# Designing a minibinder for a YubB ferredoxin-like domain

The binder covers a patch of loops, flanked by a helix and strands and dotted with acidic and aromatic side chains, on a YubB ferredoxin-like domain-containing protein from Sphingomonadales. Every structure and outcome here is computed, and none has been checked by experiment.

Target sequence: MADYYTQGSFAFTCSHAEMALIEEAFQASHDLENGDTPSQPTPEFLAAFPPTSPDDPWSGFVTLFDDPEFPSFGVEFEGGNTLDQPGVSTVSMWSMIDFQPAALAALIHRCCQETVRQAPIGFEFGFSCSRARRDGFGGGWCAVFADRIEIETTRQALSLALEGGIL

Starting binder, 75 residues: KFREYLRAAIEELEENPDAERLQVRFRDEDGEELEMEVNAEDYRNDPERFERKFRAKYRQVRKQGIFELTEIEPR

Co-folded model of the target and the binder:
Amino acid sequence: MADYYTQGSFAFTCSHAEMALIEEAFQASHDLENGDTPSQPTPEFLAAFPPTSPDDPWSGFVTLFDDPEFPSFGVEFEGGNTLDQPGVSTVSMWSMIDFQPAALAALIHRCCQETVRQAPIGFEFGFSCSRARRDGFGGGWCAVFADRIEIETTRQALSLALEGGIL
Amino acid sequence: KFREYLRAAIEELEENPDAERLQVRFRDEDGEELEMEVNAEDYRNDPERFERKFRAKYRQVRKQGIFELTEIEPR
């Protein structure tokens, strides 16, 4: 049986406050995917992820995911202060297996507004397969702006090119 | 639940040290069955990598519908 992978690795800088939101989001993701109730969310978290149901403080956060009942980013996450710039955090996210580009782009958009207003944050991702399957390969990129997220894949670009392009 | 199913798979591998793989079976409310296969060597070499692979496979099961674990068979 073939295994299908989505892969990515990237880093960016953000404020300590944005880092704290990202850390809270990863903790909430971990608790929720395990069927645990997370700690009461901070006011900052609720502002970033406004509930869609008044009875569930997490109802806005889980909309980041294709499957709100399995709210996993699928990545390893590491953050810390940079010694070169006080008040700035460096954030790294990566996976060789289960990288979730759309959820990660939405996370950055909701948590990192101050940073993306200064400059957009972007990253690439790849698809691979344990066998040489026709549908097993490709990639794409995400770009997160203050007002929008752009996601493009090599499959979309190829499909467009085969239809005669944008001419 | 993901963590429950992962724990059950790990327990099965620990109880069957000679197994090369597990067949992990699920059933939905209509009786439709799904199977995923996990590699025992992944667990024995790198438990964290095994968890990541298990998570990715479980995500694919979730895309097919609402399924519950019914059986884990060592092979």

Each design makes swaps in the best binder so far, called the reference, and is compared with it.

## Helix 3 and the binder's strand 3

Q: Binder Val61 in helix 3 and Phe67 in strand 3 have no lasting contact with the target. What do V61L and F67R do?

A: They bring a predicted gain, and this design becomes the reference. Neither new side chain engages the target, although binder Arg62 now leans on target Phe70. The contacts leave the gain largely unexplained.

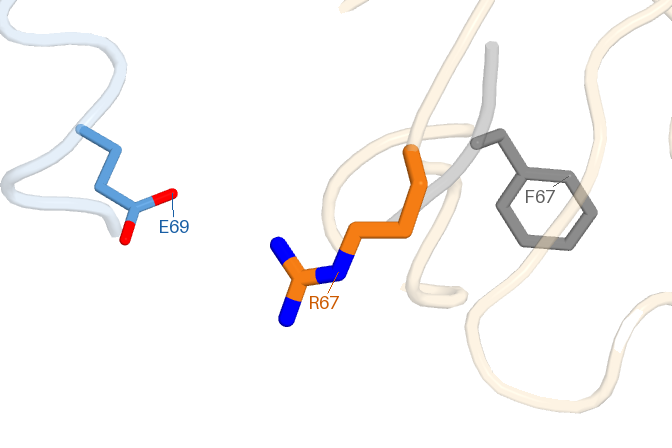
F67R near target Glu69, with the old side chain gray, the new one orange and the target's residues blue. Only one of the repeated predictions is pictured each time, with dashes for its possible hydrogen bonds; some don't hold up in repeat predictions, and the text doesn't count them.

Q: In helix 3 of this reference, Arg52 only grazes target Glu76 and Ile97, while Gln60 has no regular partner. How do R52A and Q60R fare?

A: Predicted affinity rises, and both swaps are carried forward. Ala52 sits against target Ile97 and Arg60 against target Tyr4. Either contact may help, apparently enough to offset binder Glu48 now lying near the like-charged target Glu76.

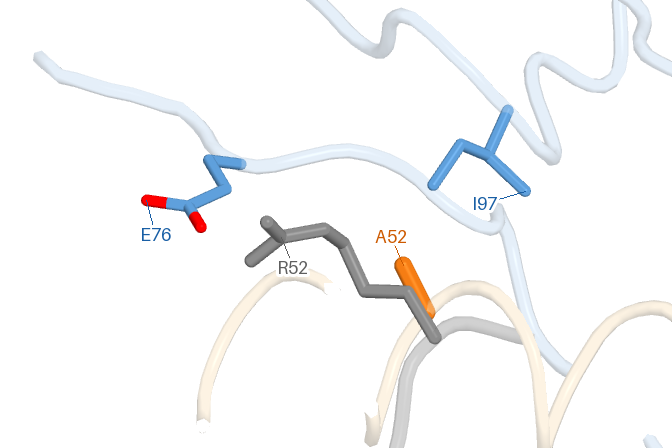
R52A beside target Glu76 and Ile97.

## The binder's arginines and their partners

Q: Binder Arg3, in helix 1, touches target His30 and Asn34, and Arg60 touches target Tyr4. Arg55 and Arg59, in helix 3, form salt bridges to target Glu33 and Asp98 respectively, and both contact target Phe70 and Ser72. What follows from R3Q, R55K, R59M and R60K?

A: A large predicted loss follows, with no reliable binding position found. Lysine keeps the charge but lacks arginine's flat, hydrogen-bonding tip, and methionine has neither. Disrupted polar contacts are a plausible cause, though no single swap can be blamed.

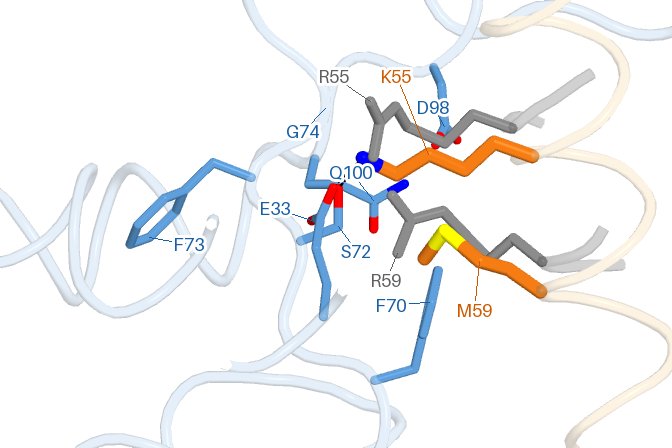
R59M and R55K among target Glu33, Phe70, Ser72 and Asp98.

Q: Further along helix 3, Ala56 rests against target Asp98, and Arg62 pairs with target Asp67 and Glu69 while touching Phe70. What about A56Q with R62L?

A: This design is expected to be a much weaker binder. Gln56 reaches target Ile97 as well as Asp98, but Leu62 keeps only the Phe70 contact. Losing the positive charge beside an acidic loop probably hurts, and the larger residue at 56 may too.

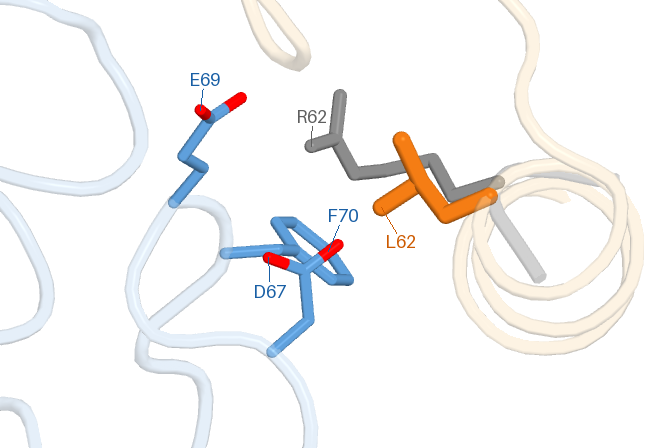
R62L beside target Asp67, Glu69 and Phe70.

Q: Binder Ala52 touches target Ile97, while Arg59 contacts target Phe70, Ser72, Asp98 and Gln100. What happens with A52Q and R59A?

A: Predicted affinity falls sharply. Gln52 hydrogen-bonds to target Glu76, but Ala59 retains only Phe70. The new bond seems poor compensation for arginine's salt bridge to Asp98 and its hydrogen bonds to the side chain and backbone of Ser72.

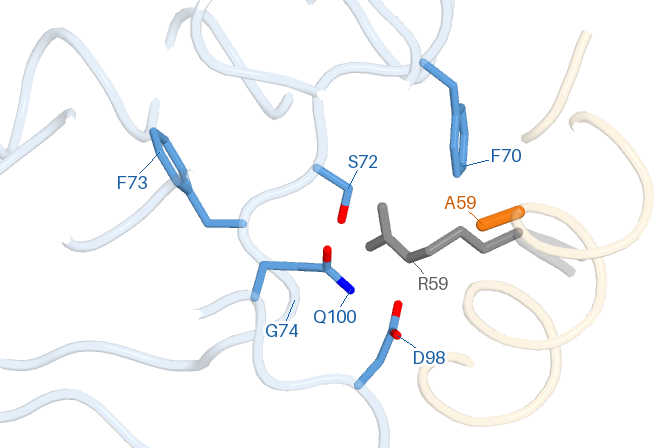
R59A with target Phe70, Ser72, Asp98 and Gln100.

Q: Binder Arg3 hydrogen-bonds to target His30 and touches Asn34; Arg55 links target Glu33, Phe70, Ser72 and Asp98. How does the pair R3K and R55M compare?

A: It is disfavored by the calculation. Lys3 keeps only target Asn34, and Met55 only target Phe70. Methionine can mimic arginine's nonpolar stem but not its charged end, so the missing polar contacts are a likely cost.

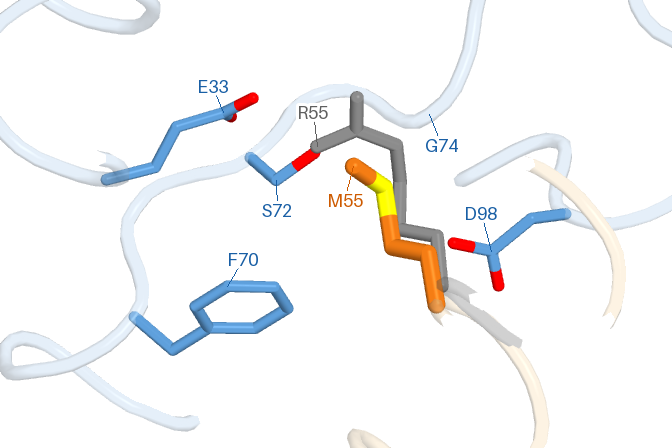
R55M among target Glu33, Phe70, Ser72 and Asp98.

Q: Binder Ala52 lies against target Ile97, and Arg62 bridges target Asp67 and Glu69. What is the effect of A52I and R62A?

A: The swaps are predicted to destabilize the complex severely, and the binder can no longer be placed with confidence. Alanine cannot form the salt bridges at 62, while branched isoleucine might crowd position 52.

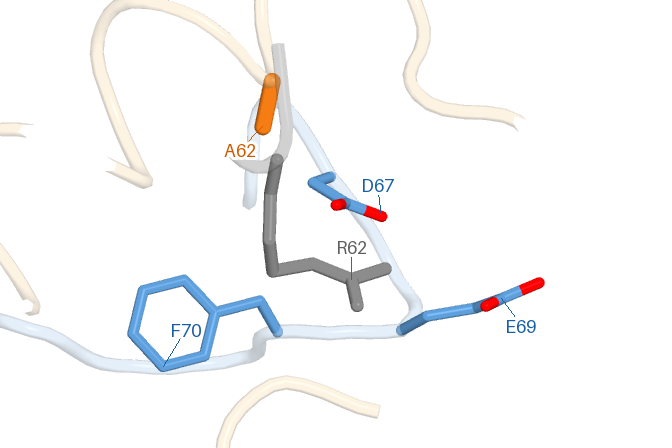
R62A near target Asp67, Glu69 and Phe70.

Q: Binder Arg3 meets target His30 and Asn34, Arg55 and Arg59 pair with target Glu33 and Asp98, and Arg60 meets target Tyr4. What comes of R3Q, R55N, R59Q and R60L?

A: The calculation strongly disfavors them and yields no trustworthy arrangement of the complex. Amides can hydrogen-bond, but they are shorter than arginine and neutral. Stripping so much positive charge from a face that meets an acidic surface may explain the result.

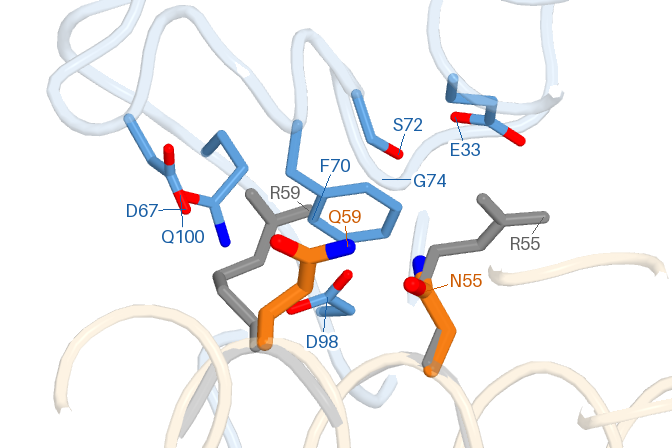
R59Q and R55N overlaid on the reference's pose, near target Glu33, Phe70, Ser72 and Asp98.

## The amino ends of both chains

Q: In helix 3, Lys53 and Lys57 both form salt bridges to target Asp3, and Lys53 also touches target Tyr5 and Ile97. What do K53P and K57H change?

A: The result is a large predicted loss. Pro53 keeps only target Ile97, and His57 merely brushes Asp3. Asp3 thus loses its charge partners, and proline, which lacks a backbone NH, may also distort the helix.

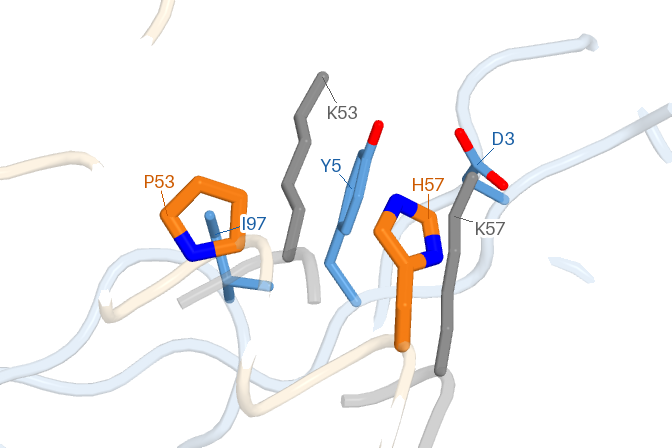
K53P and K57H beside target Asp3, Tyr5 and Ile97.

Q: Binder Lys1 lies along target Asn34 and Gly35, and Arg3 contacts target His30 and Asn34. How do K1R and R3F perform?

A: Predicted affinity is essentially unchanged, so the reference stays. Arg1 makes a backbone-to-backbone hydrogen bond with target Glu33, and Phe3 lies across target His30, Glu33 and Asn34. The ring's broader contact may make up for the lost hydrogen bond to His30.

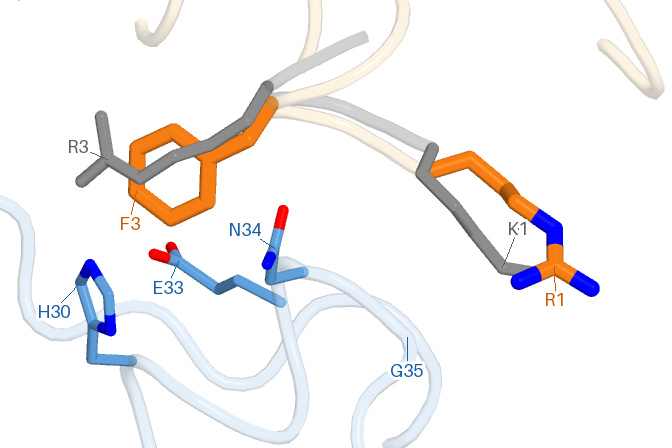
R3F and K1R against target His30, Glu33, Asn34 and Gly35.

Q: Binder Glu37, in strand 2, skims target Met1. In helix 3, Arg49 touches target Ile97, Lys53 pairs with target Asp3, and Lys63 skims target Asp66. What results from E37Q, R49S, K53R and K63E?

A: A weaker binder is expected. Gln37 and Glu63 have no persistent partners, and Ser49 hardly reaches Ile97. Arg53 hydrogen-bonds to target Tyr5 and touches Ile97, but lacks the Asp3 bridge. Reduced packing and a less positive helix could both contribute.

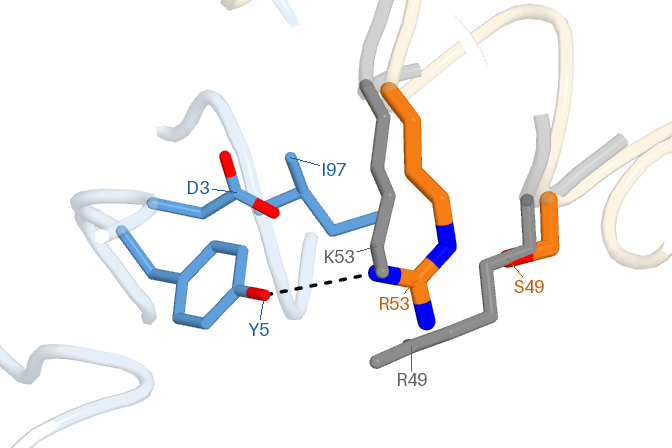
K53R and R49S near target Asp3, Tyr5 and Ile97.

## Helix 3 along the acidic loops

Q: Binder Arg59 bonds to target Ser72 and Asp98, and Arg60 rests on target Tyr4. What do R59H and R60E bring?

A: Predicted affinity drops steeply. His59 hydrogen-bonds to target Asp66 and Asp98 and still touches Phe70 and Gln100, but the salt bridge and Ser72 bonds are gone. Glu60 leaves Tyr4. A mostly neutral histidine and an added acid probably suit this negative surface poorly.

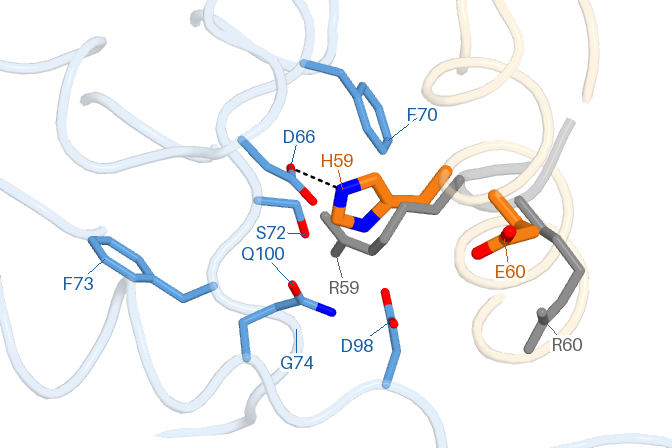
R59H and R60E with target Asp66, Phe70, Ser72, Asp98 and Gln100.

Q: Binder Lys57 pairs with target Asp3, and Arg62 with target Asp67 and Glu69. Where do K57H and R62I lead?

A: They are predicted to destabilize the complex greatly. His57 hydrogen-bonds to Asp3, and Ile62 touches target Asp67 and Phe70. Both positions stay in contact but lose their salt bridges, suggesting that contact alone cannot replace charge pairing here.

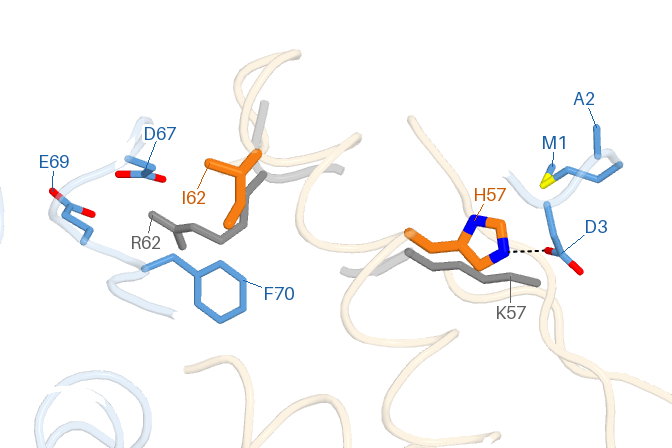
R62I and K57H with target Asp3, Asp67, Glu69 and Phe70.

Q: Binder Glu48 sits near the similarly charged target Glu76, while Arg62 bridges target Asp67 and Glu69. How are E48Y and R62K judged?

A: The outcome is a predicted loss. Tyr48 removes the repulsion but finds no partner. Lys62 keeps the salt bridges and the contact with target Phe70, yet no longer nestles against Glu69. Arginine's shape may matter alongside its charge, though the tyrosine could also be responsible.

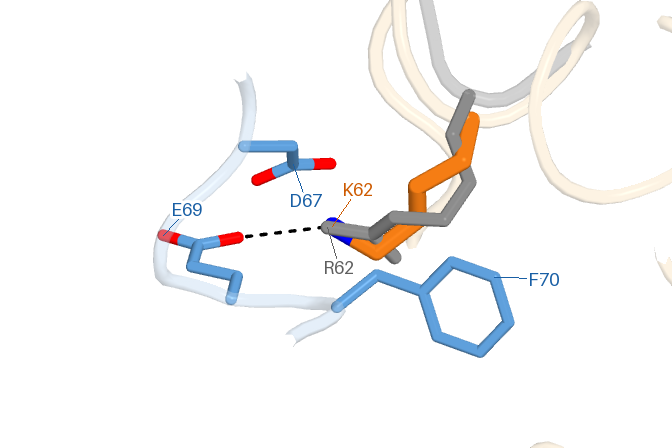
R62K beside target Asp67, Glu69 and Phe70.

## Helix 1 and the start of helix 3

Q: In helix 1, Arg3 contacts target His30 and Asn34, and Glu11 has no partner. In helix 3, Glu48 lies near target Glu76, and Lys53 meets target Asp3, Tyr5 and Ile97. What do R3F, E11A, E48K and K53L do together?

A: The calculation favors this design, making it the new reference. Phe3 covers target His30, Glu33 and Asn34, Ala11 makes no contact, and Lys48 forms a salt bridge with Glu76. Leu53 gives up Asp3 but keeps Tyr5 and Ile97, and binder Arg7 gains a hydrogen bond to Asn34. Turning repulsion into attraction at 48 is a plausible contributor, but no swap is isolated.

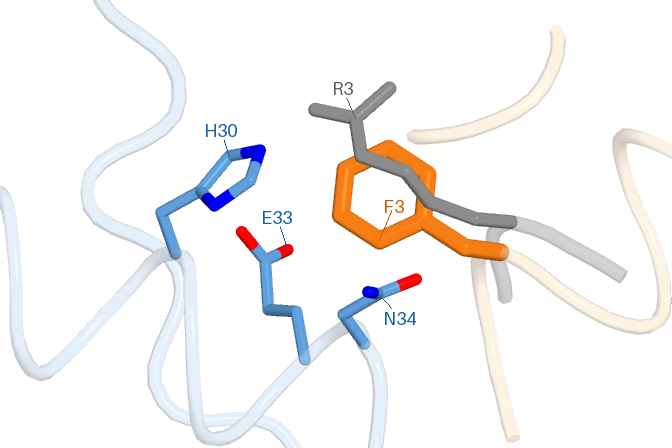
R3F against target His30, Glu33 and Asn34.

Q: Binder Phe3 now spans target His30, Glu33 and Asn34, while Arg59 still bonds to target Ser72 and Asp98. What follows from F3W and R59L?

A: The design is expected to be a far weaker binder. Trp3 touches His30 and makes a backbone hydrogen bond with Asn34, but leaves Glu33. Leu59 contacts only target Phe70, and binder Arg55 loses Ser72 and Asp98 too. This suggests Arg59 helps organize the surrounding contacts.

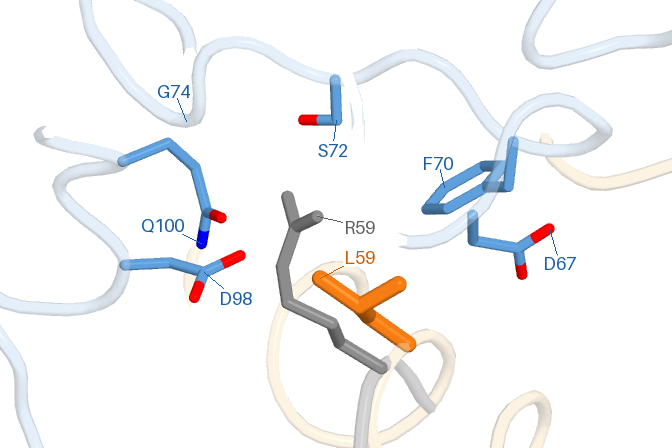
R59L among target Phe70, Ser72, Asp98 and Gln100.

Q: Binder Arg7 hydrogen-bonds to target Asn34, and Ala52 touches target Ile97. How do R7M and A52P fare?

A: Predicted affinity falls. Met7 loses hold of the target, while Pro52 stays against Ile97. The missing hydrogen bond or proline's strain on helix 3 could account for it.

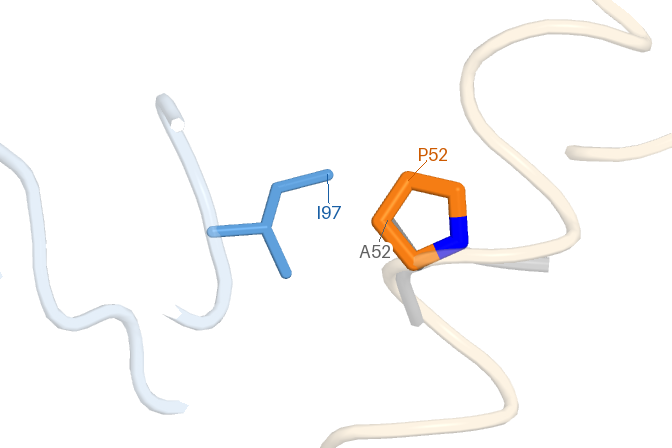
A52P beside target Ile97.

## The complete interface

The best design overall carries R3F, E11A, E48K, R52A, K53L, Q60R, V61L and F67R. It shows a large predicted gain over the start, and its interface is modelled with confidence.

Final binder: KFFEYLRAAIAELEENPDAERLQVRFRDEDGEELEMEVNAEDYRNDPKRFEALFRAKYRRLRKQGIRELTEIEPR

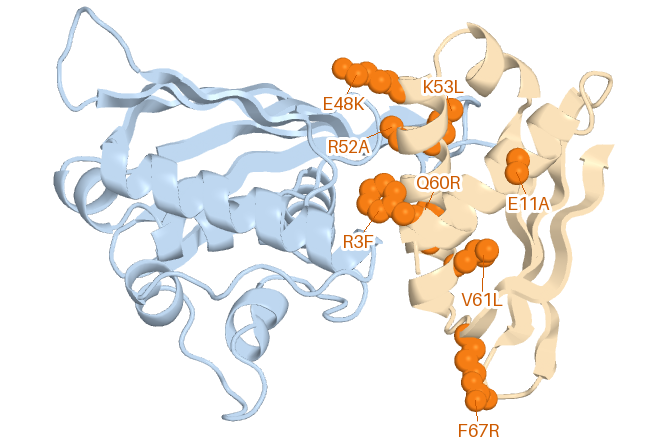
The whole final complex, with the target pale blue, the binder pale orange and the side chains that differ from the start as orange spheres.

The predictions favor a positively charged helix 3, with arginine at binder positions 55, 59 and 62. These pair respectively with target Glu33, Asp98 and the Asp67/Glu69 loop, and join binder Phe2 and Tyr58 around target Phe70. Every design replacing Arg59, or removing the charge at 62, suffers a large predicted loss, although always alongside other swaps.

Around this core, the favored binder has lysines at 48 and 57 for target Glu76 and Asp3, Arg60 against target Tyr4, and small alanines at 52 and 56. Binder Arg49 and nonpolar Leu53 join Ala52 against target Ile97. In helix 1, position 3 accepts phenylalanine against the target's helix, and Arg7 supplies a hydrogen bond.

The calculations argue against prolines or added acids in helix 3, and against replacing its central arginines, even with lysine.